Biochemist: The target is an HxlR-family transcriptional regulator from Bacilli. What chemical problem does its site pose?

Structural biologist: It mixes charged and greasy side chains across helices, strands and loops, so a binder must repay the cost of displacing water from a very uneven surface. All the structures and binding effects here come from computation, not measurement.

Biochemist: The target sequence is: MGKINTGFDVVQNMISGKWKSIILYQLGAGKKRTKDLLRICEGVSHKVLNEQLKQLQQDGLIQRTVYAEEVPIKVEYALTDYGRSFLPLLKEMCDTGDQHLQKQGVTAYNNSVCEEYTSES

The starting minibinder, of 87 residues, is: SSIAERLARQGKEFLREEGKEELDVDFVAALARSIISGVERGEISVDENLEINVEQARELYEDIDDDDMISTAVRLAGKVIREMRRQ

Computed backbone of the complex, before any changes:
Amino acid sequence: MGKINTGFDVVQNMISGKWKSIILYQLGAGKKRTKDLLRICEGVSHKVLNEQLKQLQQDGLIQRTVYAEEVPIKVEYALTDYGRSFLPLLKEMCDTGDQHLQKQGVTAYNNSVCEEYTSES
Amino acid sequence: SSIAERLARQGKEFLREEGKEELDVDFVAALARSIISGVERGEISVDENLEINVEQARELYEDIDDDDMISTAVRLAGKVIREMRRQ
Repeated sequence: MGKINTGFDVVQNMISGKWKSIILYQLGAGKKRTKDLLRICEGVSHKVLNEQLKQLQQDGLIQRTVYAEEVPIKVEYALTDYGRSFLPLLKEMCDTGDQHLQKQGVTAYNNSVCEEYTSES
Repeated sequence: SSIAERLARQGKEFLREEGKEELDVDFVAALARSIISGVERGEISVDENLEINVEQARELYEDIDDDDMISTAVRLAGKVIREMRRQ
């Protein structure tokens, strides 16, 4: 273990993978049920989503709430205060990506994930 | 005693017997209680042997993202229902 880890490596590991950034950003608009995250993350398997959610919980970025009195049981995920502190970073990632596409003349792309969840008011 | 008391009493040992000790016993018990309620309300069917329809439970409990959790809770719920029928 002689390699030096930077703050970039730490953050990249916390939000790496196909789904972690999207999950965190979507939760910025409010808590979501497991089934909502499955729908938002098109093509994700239950297993992969579960793995991503567990890792985000382990990093302290999200919390899981079980409503055991409901039939069926409802499970919701929400950002912790620490997880919410990542939202400015994630917004800058989206904005930078948008700027890059604009420089390439790309005008047709699906940005609804970013816009839909950043418009919470 | 109540269904909740039976589930709390039996849950830990049931997970040990099933080799599922990694599962959260309190959550498995809560899910089994919810499944029993679903059976009582007619939302989940049982057969003549009081075996609970796992596929209906899976469809109803869309927020439970662990197939192993659903299957285990169904088996626990079934065990409790059958024990209550025997008095």

We compare each mutant with the template, the best design so far. Binder F27, in helix 2, rests on target V66. Is binding preserved, improved, or reduced following F27E?

Structural biologist: Improved, in the prediction. E27 forms a salt bridge with target R64, which probably outweighs the lost packing, including that of binder R41 on target V71. F27E joins the template.

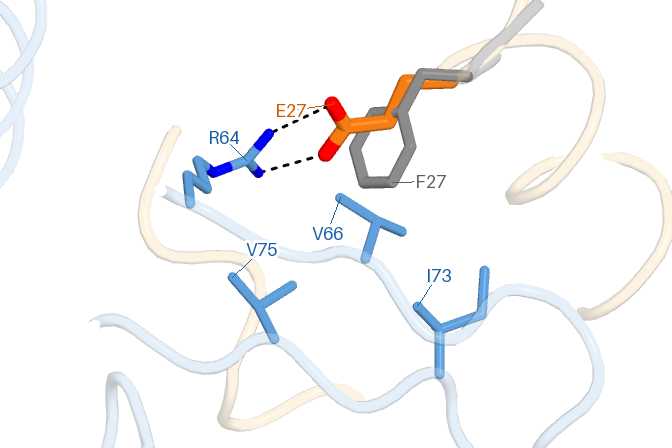
F27E, with the old side chain gray, the new one orange, and target R64, V66, I73 and V75 blue. Here and below, any dashes link polar atoms that lie close in one sampled model; the description keeps to bonds found in a majority of the models.

Biochemist: Binder S34, also in helix 2, lies against target I73. Does binding survive S34V intact?

Structural biologist: No, predicted binding weakens sharply, and no reliable complex emerges. Valine branches close to the backbone and may crowd a spot where serine fits.

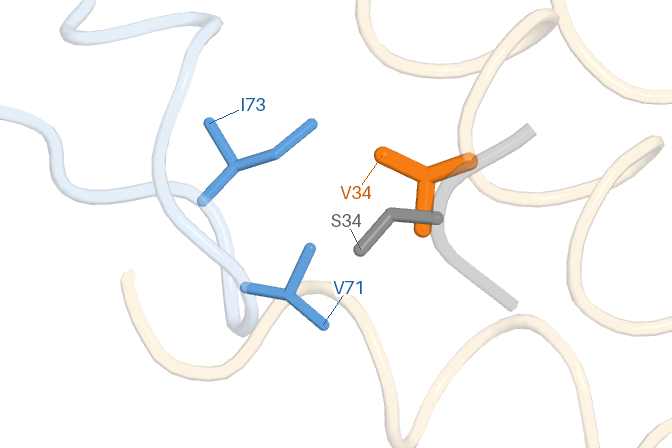
S34V beside target V71 and I73.

Biochemist: Say what S34I, at that same contact, does to the interaction.

Structural biologist: It greatly loosens the modelled interaction, leaving the binder's placement uncertain. Both mutations add branched bulk and remove a hydroxyl, so smallness, polarity or both may matter.

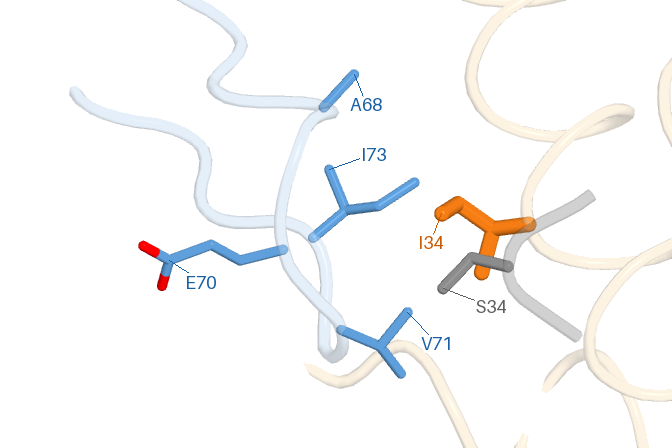
S34I with target A68, E70, V71 and I73.

Biochemist: The template's E27 pairs with target R64. True or false: E27D makes it a weaker binder.

Structural biologist: True, it is predicted to be much weaker, with no dependable binding geometry. Aspartate keeps the charge but is one methylene shorter, perhaps too short to reach the arginine.

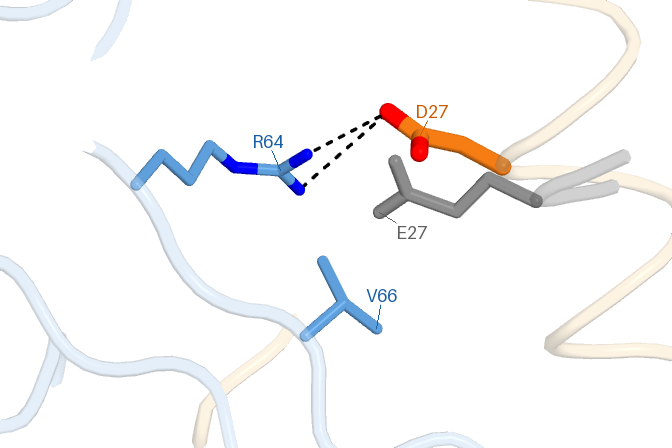
E27D near target R64 and V66.

Biochemist: Binder D65, in the loop after helix 3, touches target T34 and H46. Can I order D65W without worrying about losing binding?

Structural biologist: No, binding is expected to drop steeply. The mutant cannot be placed with confidence; a large indole may not fit against these target helices.

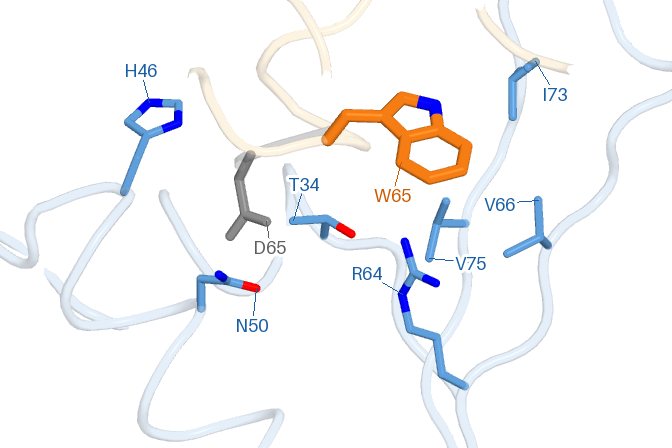
D65W laid onto the template's pose, with target residues including T34, H46 and N50.

Biochemist: Back at the salt bridge to target R64, does E27Q weaken or strengthen binding?

Structural biologist: It weakens computed binding greatly, and the bound arrangement is unresolved. Glutamine has glutamate's reach without its charge. Taken with aspartate, that suggests this position needs both.

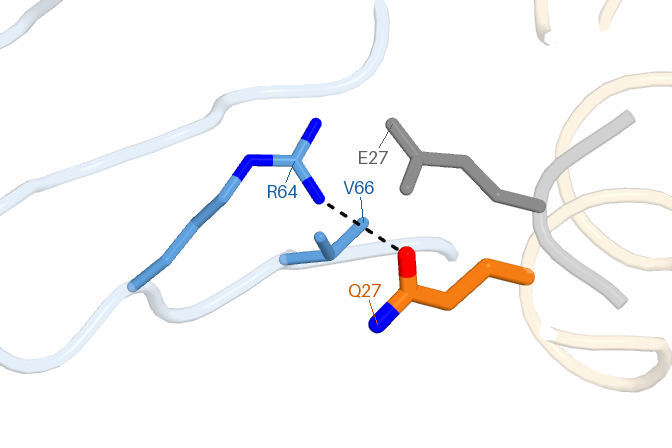
E27Q alongside target R64 and V66.

Biochemist: Binder loop residue D63 nestles among target R33, T34, K74 and V75. It makes a salt bridge to R33 and hydrogen bonds to the target backbone at K35 and V75, while its own backbone bonds to T34. Is binding preserved, improved, or reduced following D63W?

Structural biologist: Severely reduced, by prediction, with no trustworthy pose. Tryptophan is far bigger and presumably cannot replace a carboxylate that accepts hydrogen bonds while pairing with arginine.

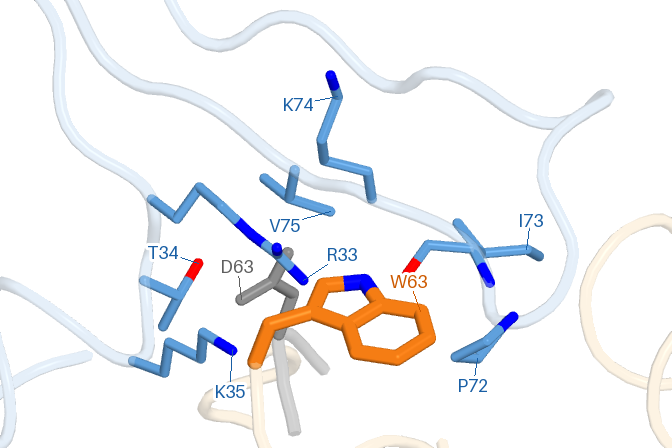
D63W laid onto the template's pose, with target residues including R33, T34, K35 and V75.

Biochemist: Serine would put a small polar group into that network. Does binding survive D63S intact?

Structural biologist: No, modelled binding falls a long way, and the docking is uncertain. Avoiding bulk seems insufficient, since a short, neutral hydroxyl cannot supply the salt bridge.

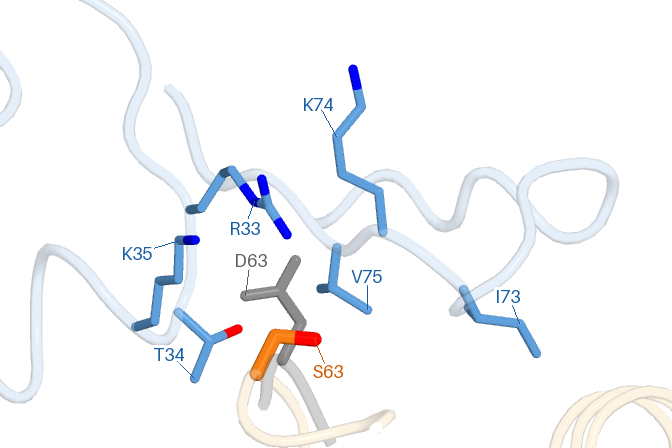
D63S among target R33, T34, K35, I73, K74 and V75.

Biochemist: Say what D65P does to the interaction, replacing the aspartate against target T34 and H46.

Structural biologist: It tightens the predicted interaction. Proline keeps both contacts and adds target N50. Its compact ring may fit where tryptophan cannot, and by restricting the backbone it may lower the cost of ordering the loop. The template becomes F27E/D65P.

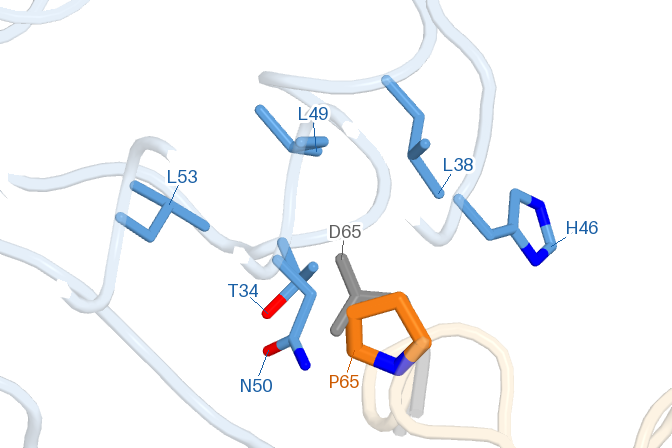
D65P with target T34, L38, H46, L49, N50 and L53.

Biochemist: In the same loop, binder I64 only grazes target R64, I73 and V75. True or false: I64V makes a weaker binder.

Structural biologist: True, far weaker in the prediction, with no convincing complex. Such light contacts don't explain so large an effect; isoleucine might help shape the loop.

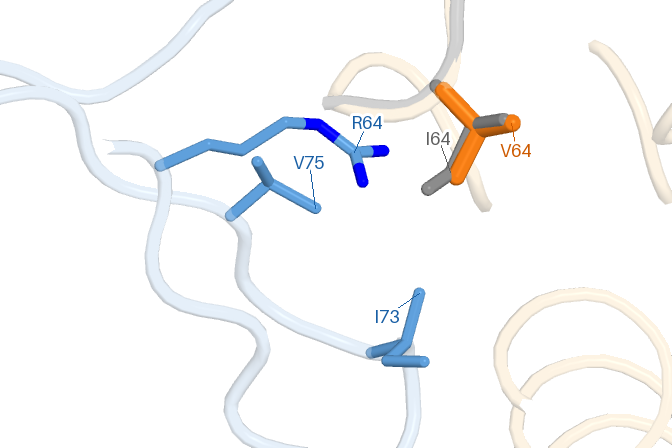
I64V near target R64, I73 and V75.

Biochemist: D63L replaces the aspartate bonded to target R33 and the nearby backbone. Can I order it without risking binding?

Structural biologist: No, expect a heavy loss; the model finds no settled placement. Leucine roughly resembles aspartate in shape, which suggests the polar bonds are what count.

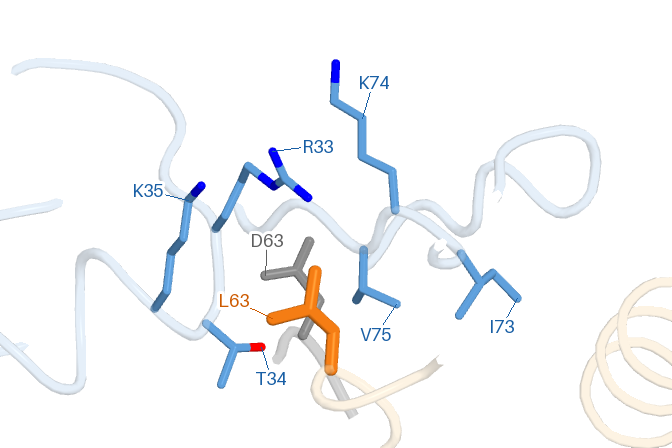
D63L amid target R33, T34, K35, I73, K74 and V75.

Biochemist: Does I64W, enlarging the side chain that brushes target R64, I73 and V75, weaken or strengthen binding?

Structural biologist: It weakens predicted binding greatly. Tryptophan does pack against target I73 and V75, and binder D63 gains a hydrogen bond to the backbone of target T34. But D63 loses its packing on target K74, and binder P65 loses target N50. As with valine, the loop may sit less well.

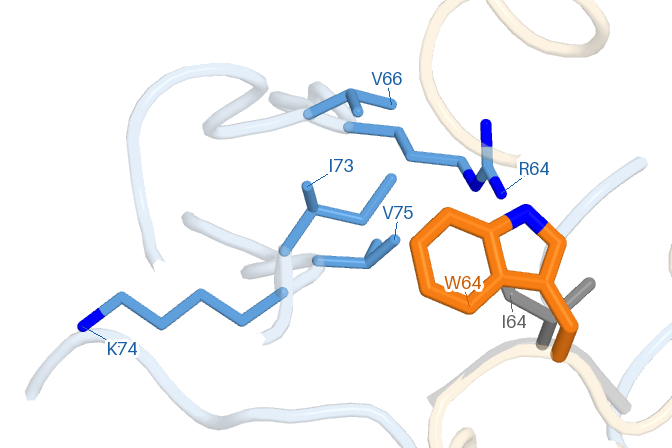
I64W with target R64, V66, I73, K74 and V75.

Biochemist: Binder L31, in helix 2, leans on target I73. Is binding preserved, improved, or reduced following L31E?

Structural biologist: Greatly reduced, as computed, and no clear binding mode remains. Pressing a carboxylate against isoleucine probably strips its water without offering a polar partner.

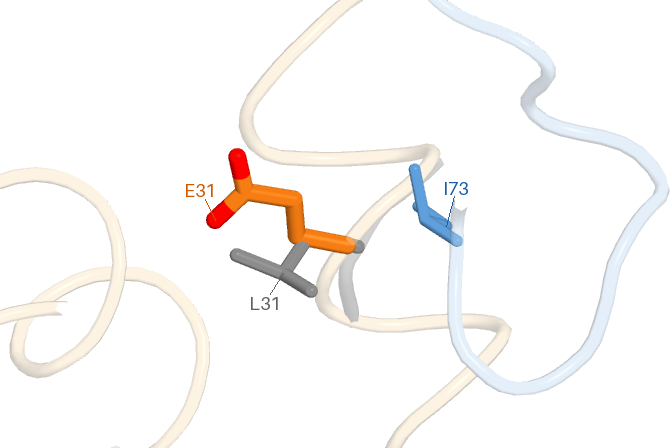
L31E laid onto the template's pose, beside target I73.

Biochemist: Does binding survive L31Y intact, with an aromatic ring replacing that leucine at target I73?

Structural biologist: No, it is predicted to weaken drastically, without a credible pose to inspect. Tyrosine is longer, flatter and more polar, so this contact seems to prefer leucine's shape and greasiness.

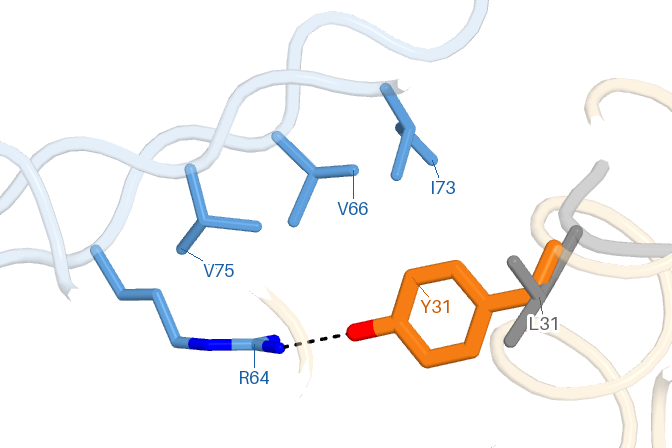
L31Y with target R64, V66, I73 and V75.

Biochemist: Binder G38, in helix 2, has no consistent target contact. Say what G38T does to the interaction.

Structural biologist: It tightens the modelled interaction. Threonine only skims target V71, which hardly explains the gain; replacing a flexible glycine may steady the helix. G38T is carried into the template.

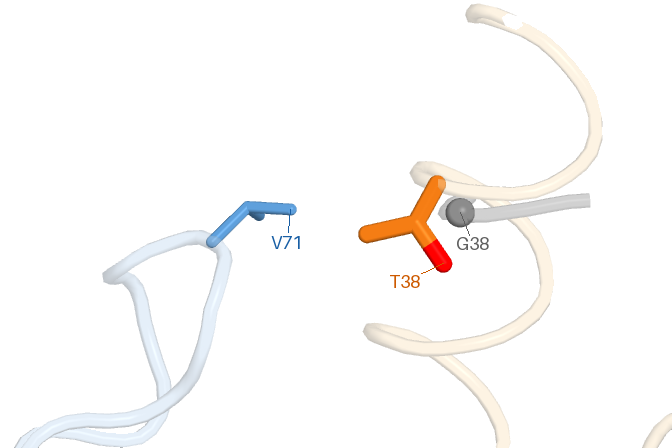
G38T next to target V71.

Biochemist: Binder loop residue D66 has a hydrogen bond to target N50 and a salt bridge to target K54. True or false: D66Y weakens binding.

Structural biologist: True, predicted binding is weaker. Tyrosine settles against target H46 instead, apparently a poor exchange for those polar bonds.

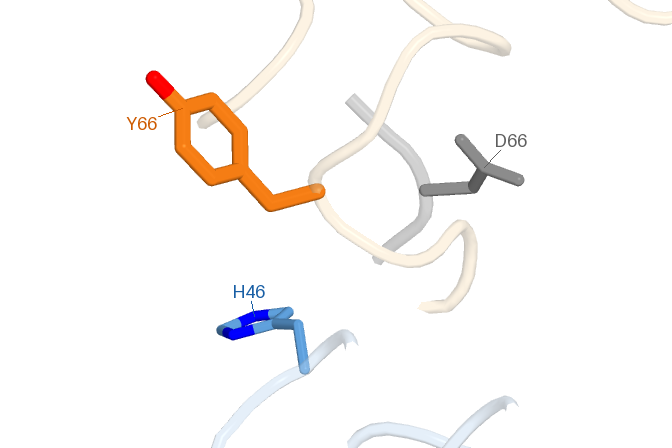
D66Y and target H46, with the template laid onto the mutant's pose.

Biochemist: D63Q puts an amide where aspartate meets target R33 and the backbone of K35 and V75. Can I order it and expect to keep binding?

Structural biologist: No, computed binding drops sharply, and the complex is poorly defined. Glutamine can form hydrogen bonds, but it is longer and neutral. Every replacement here points toward a need for aspartate's short, charged side chain.

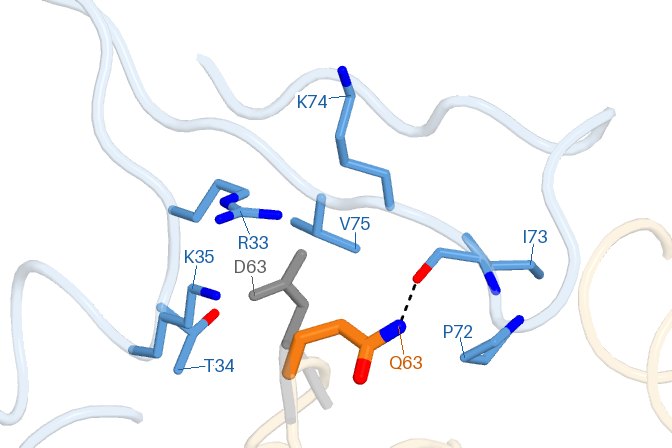
D63Q with target residues including R33, T34, K35 and V75.

Biochemist: Binder A30, in helix 2, makes glancing contact with target A68 and I73. Does A30L weaken or strengthen binding?

Structural biologist: Neither; predicted binding is about steady. Leucine packs against target A68, while binder Y61 loses its contact with target I73, so the changes may cancel. The template keeps A30.

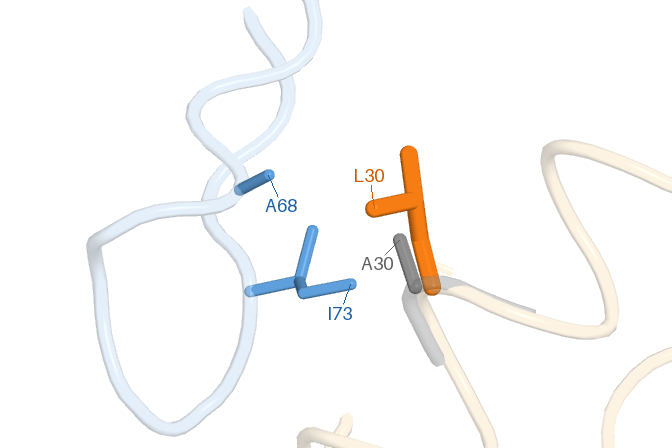
A30L beside target A68 and I73.

Biochemist: Which design comes out best overall?

Structural biologist: F27E/G38T/D65P, which ranks far above the start and has a confidently predicted interface. Its sequence is: SSIAERLARQGKEFLREEGKEELDVDEVAALARSIISTVERGEISVDENLEINVEQARELYEDIPDDDMISTAVRLAGKVIREMRRQ

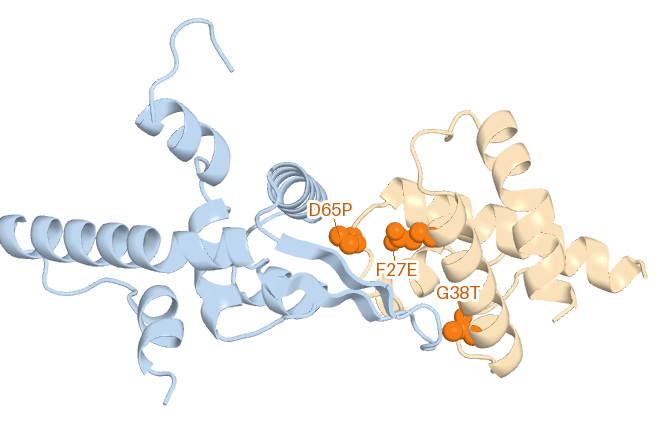
The whole final complex, target pale blue and binder pale orange, with the F27E/G38T/D65P side chains as orange spheres.

Biochemist: So what does this target want from a binder?

Structural biologist: The predictions favor well-placed carboxylates around a hydrophobic contact. Binder E27 reaches target R64, D63 engages target R33 and the nearby backbone, and D66 meets target N50 and K54. Binder L31 and the small S34 cover target I73. Binder Y61 also packs there, while binder E62 and R33 pair with target K35 and E69 respectively, though no mutant tests those three.

They also favor isoleucine at binder position 64, proline at 65 and threonine over glycine at 38, possibly to hold the binding surface in shape. They argue against shortening or neutralizing E27, replacing D63 or D66, putting branched bulk at 34, resizing I64, adding charge at 31, or introducing large aromatics at 31 or anywhere from 63 to 66.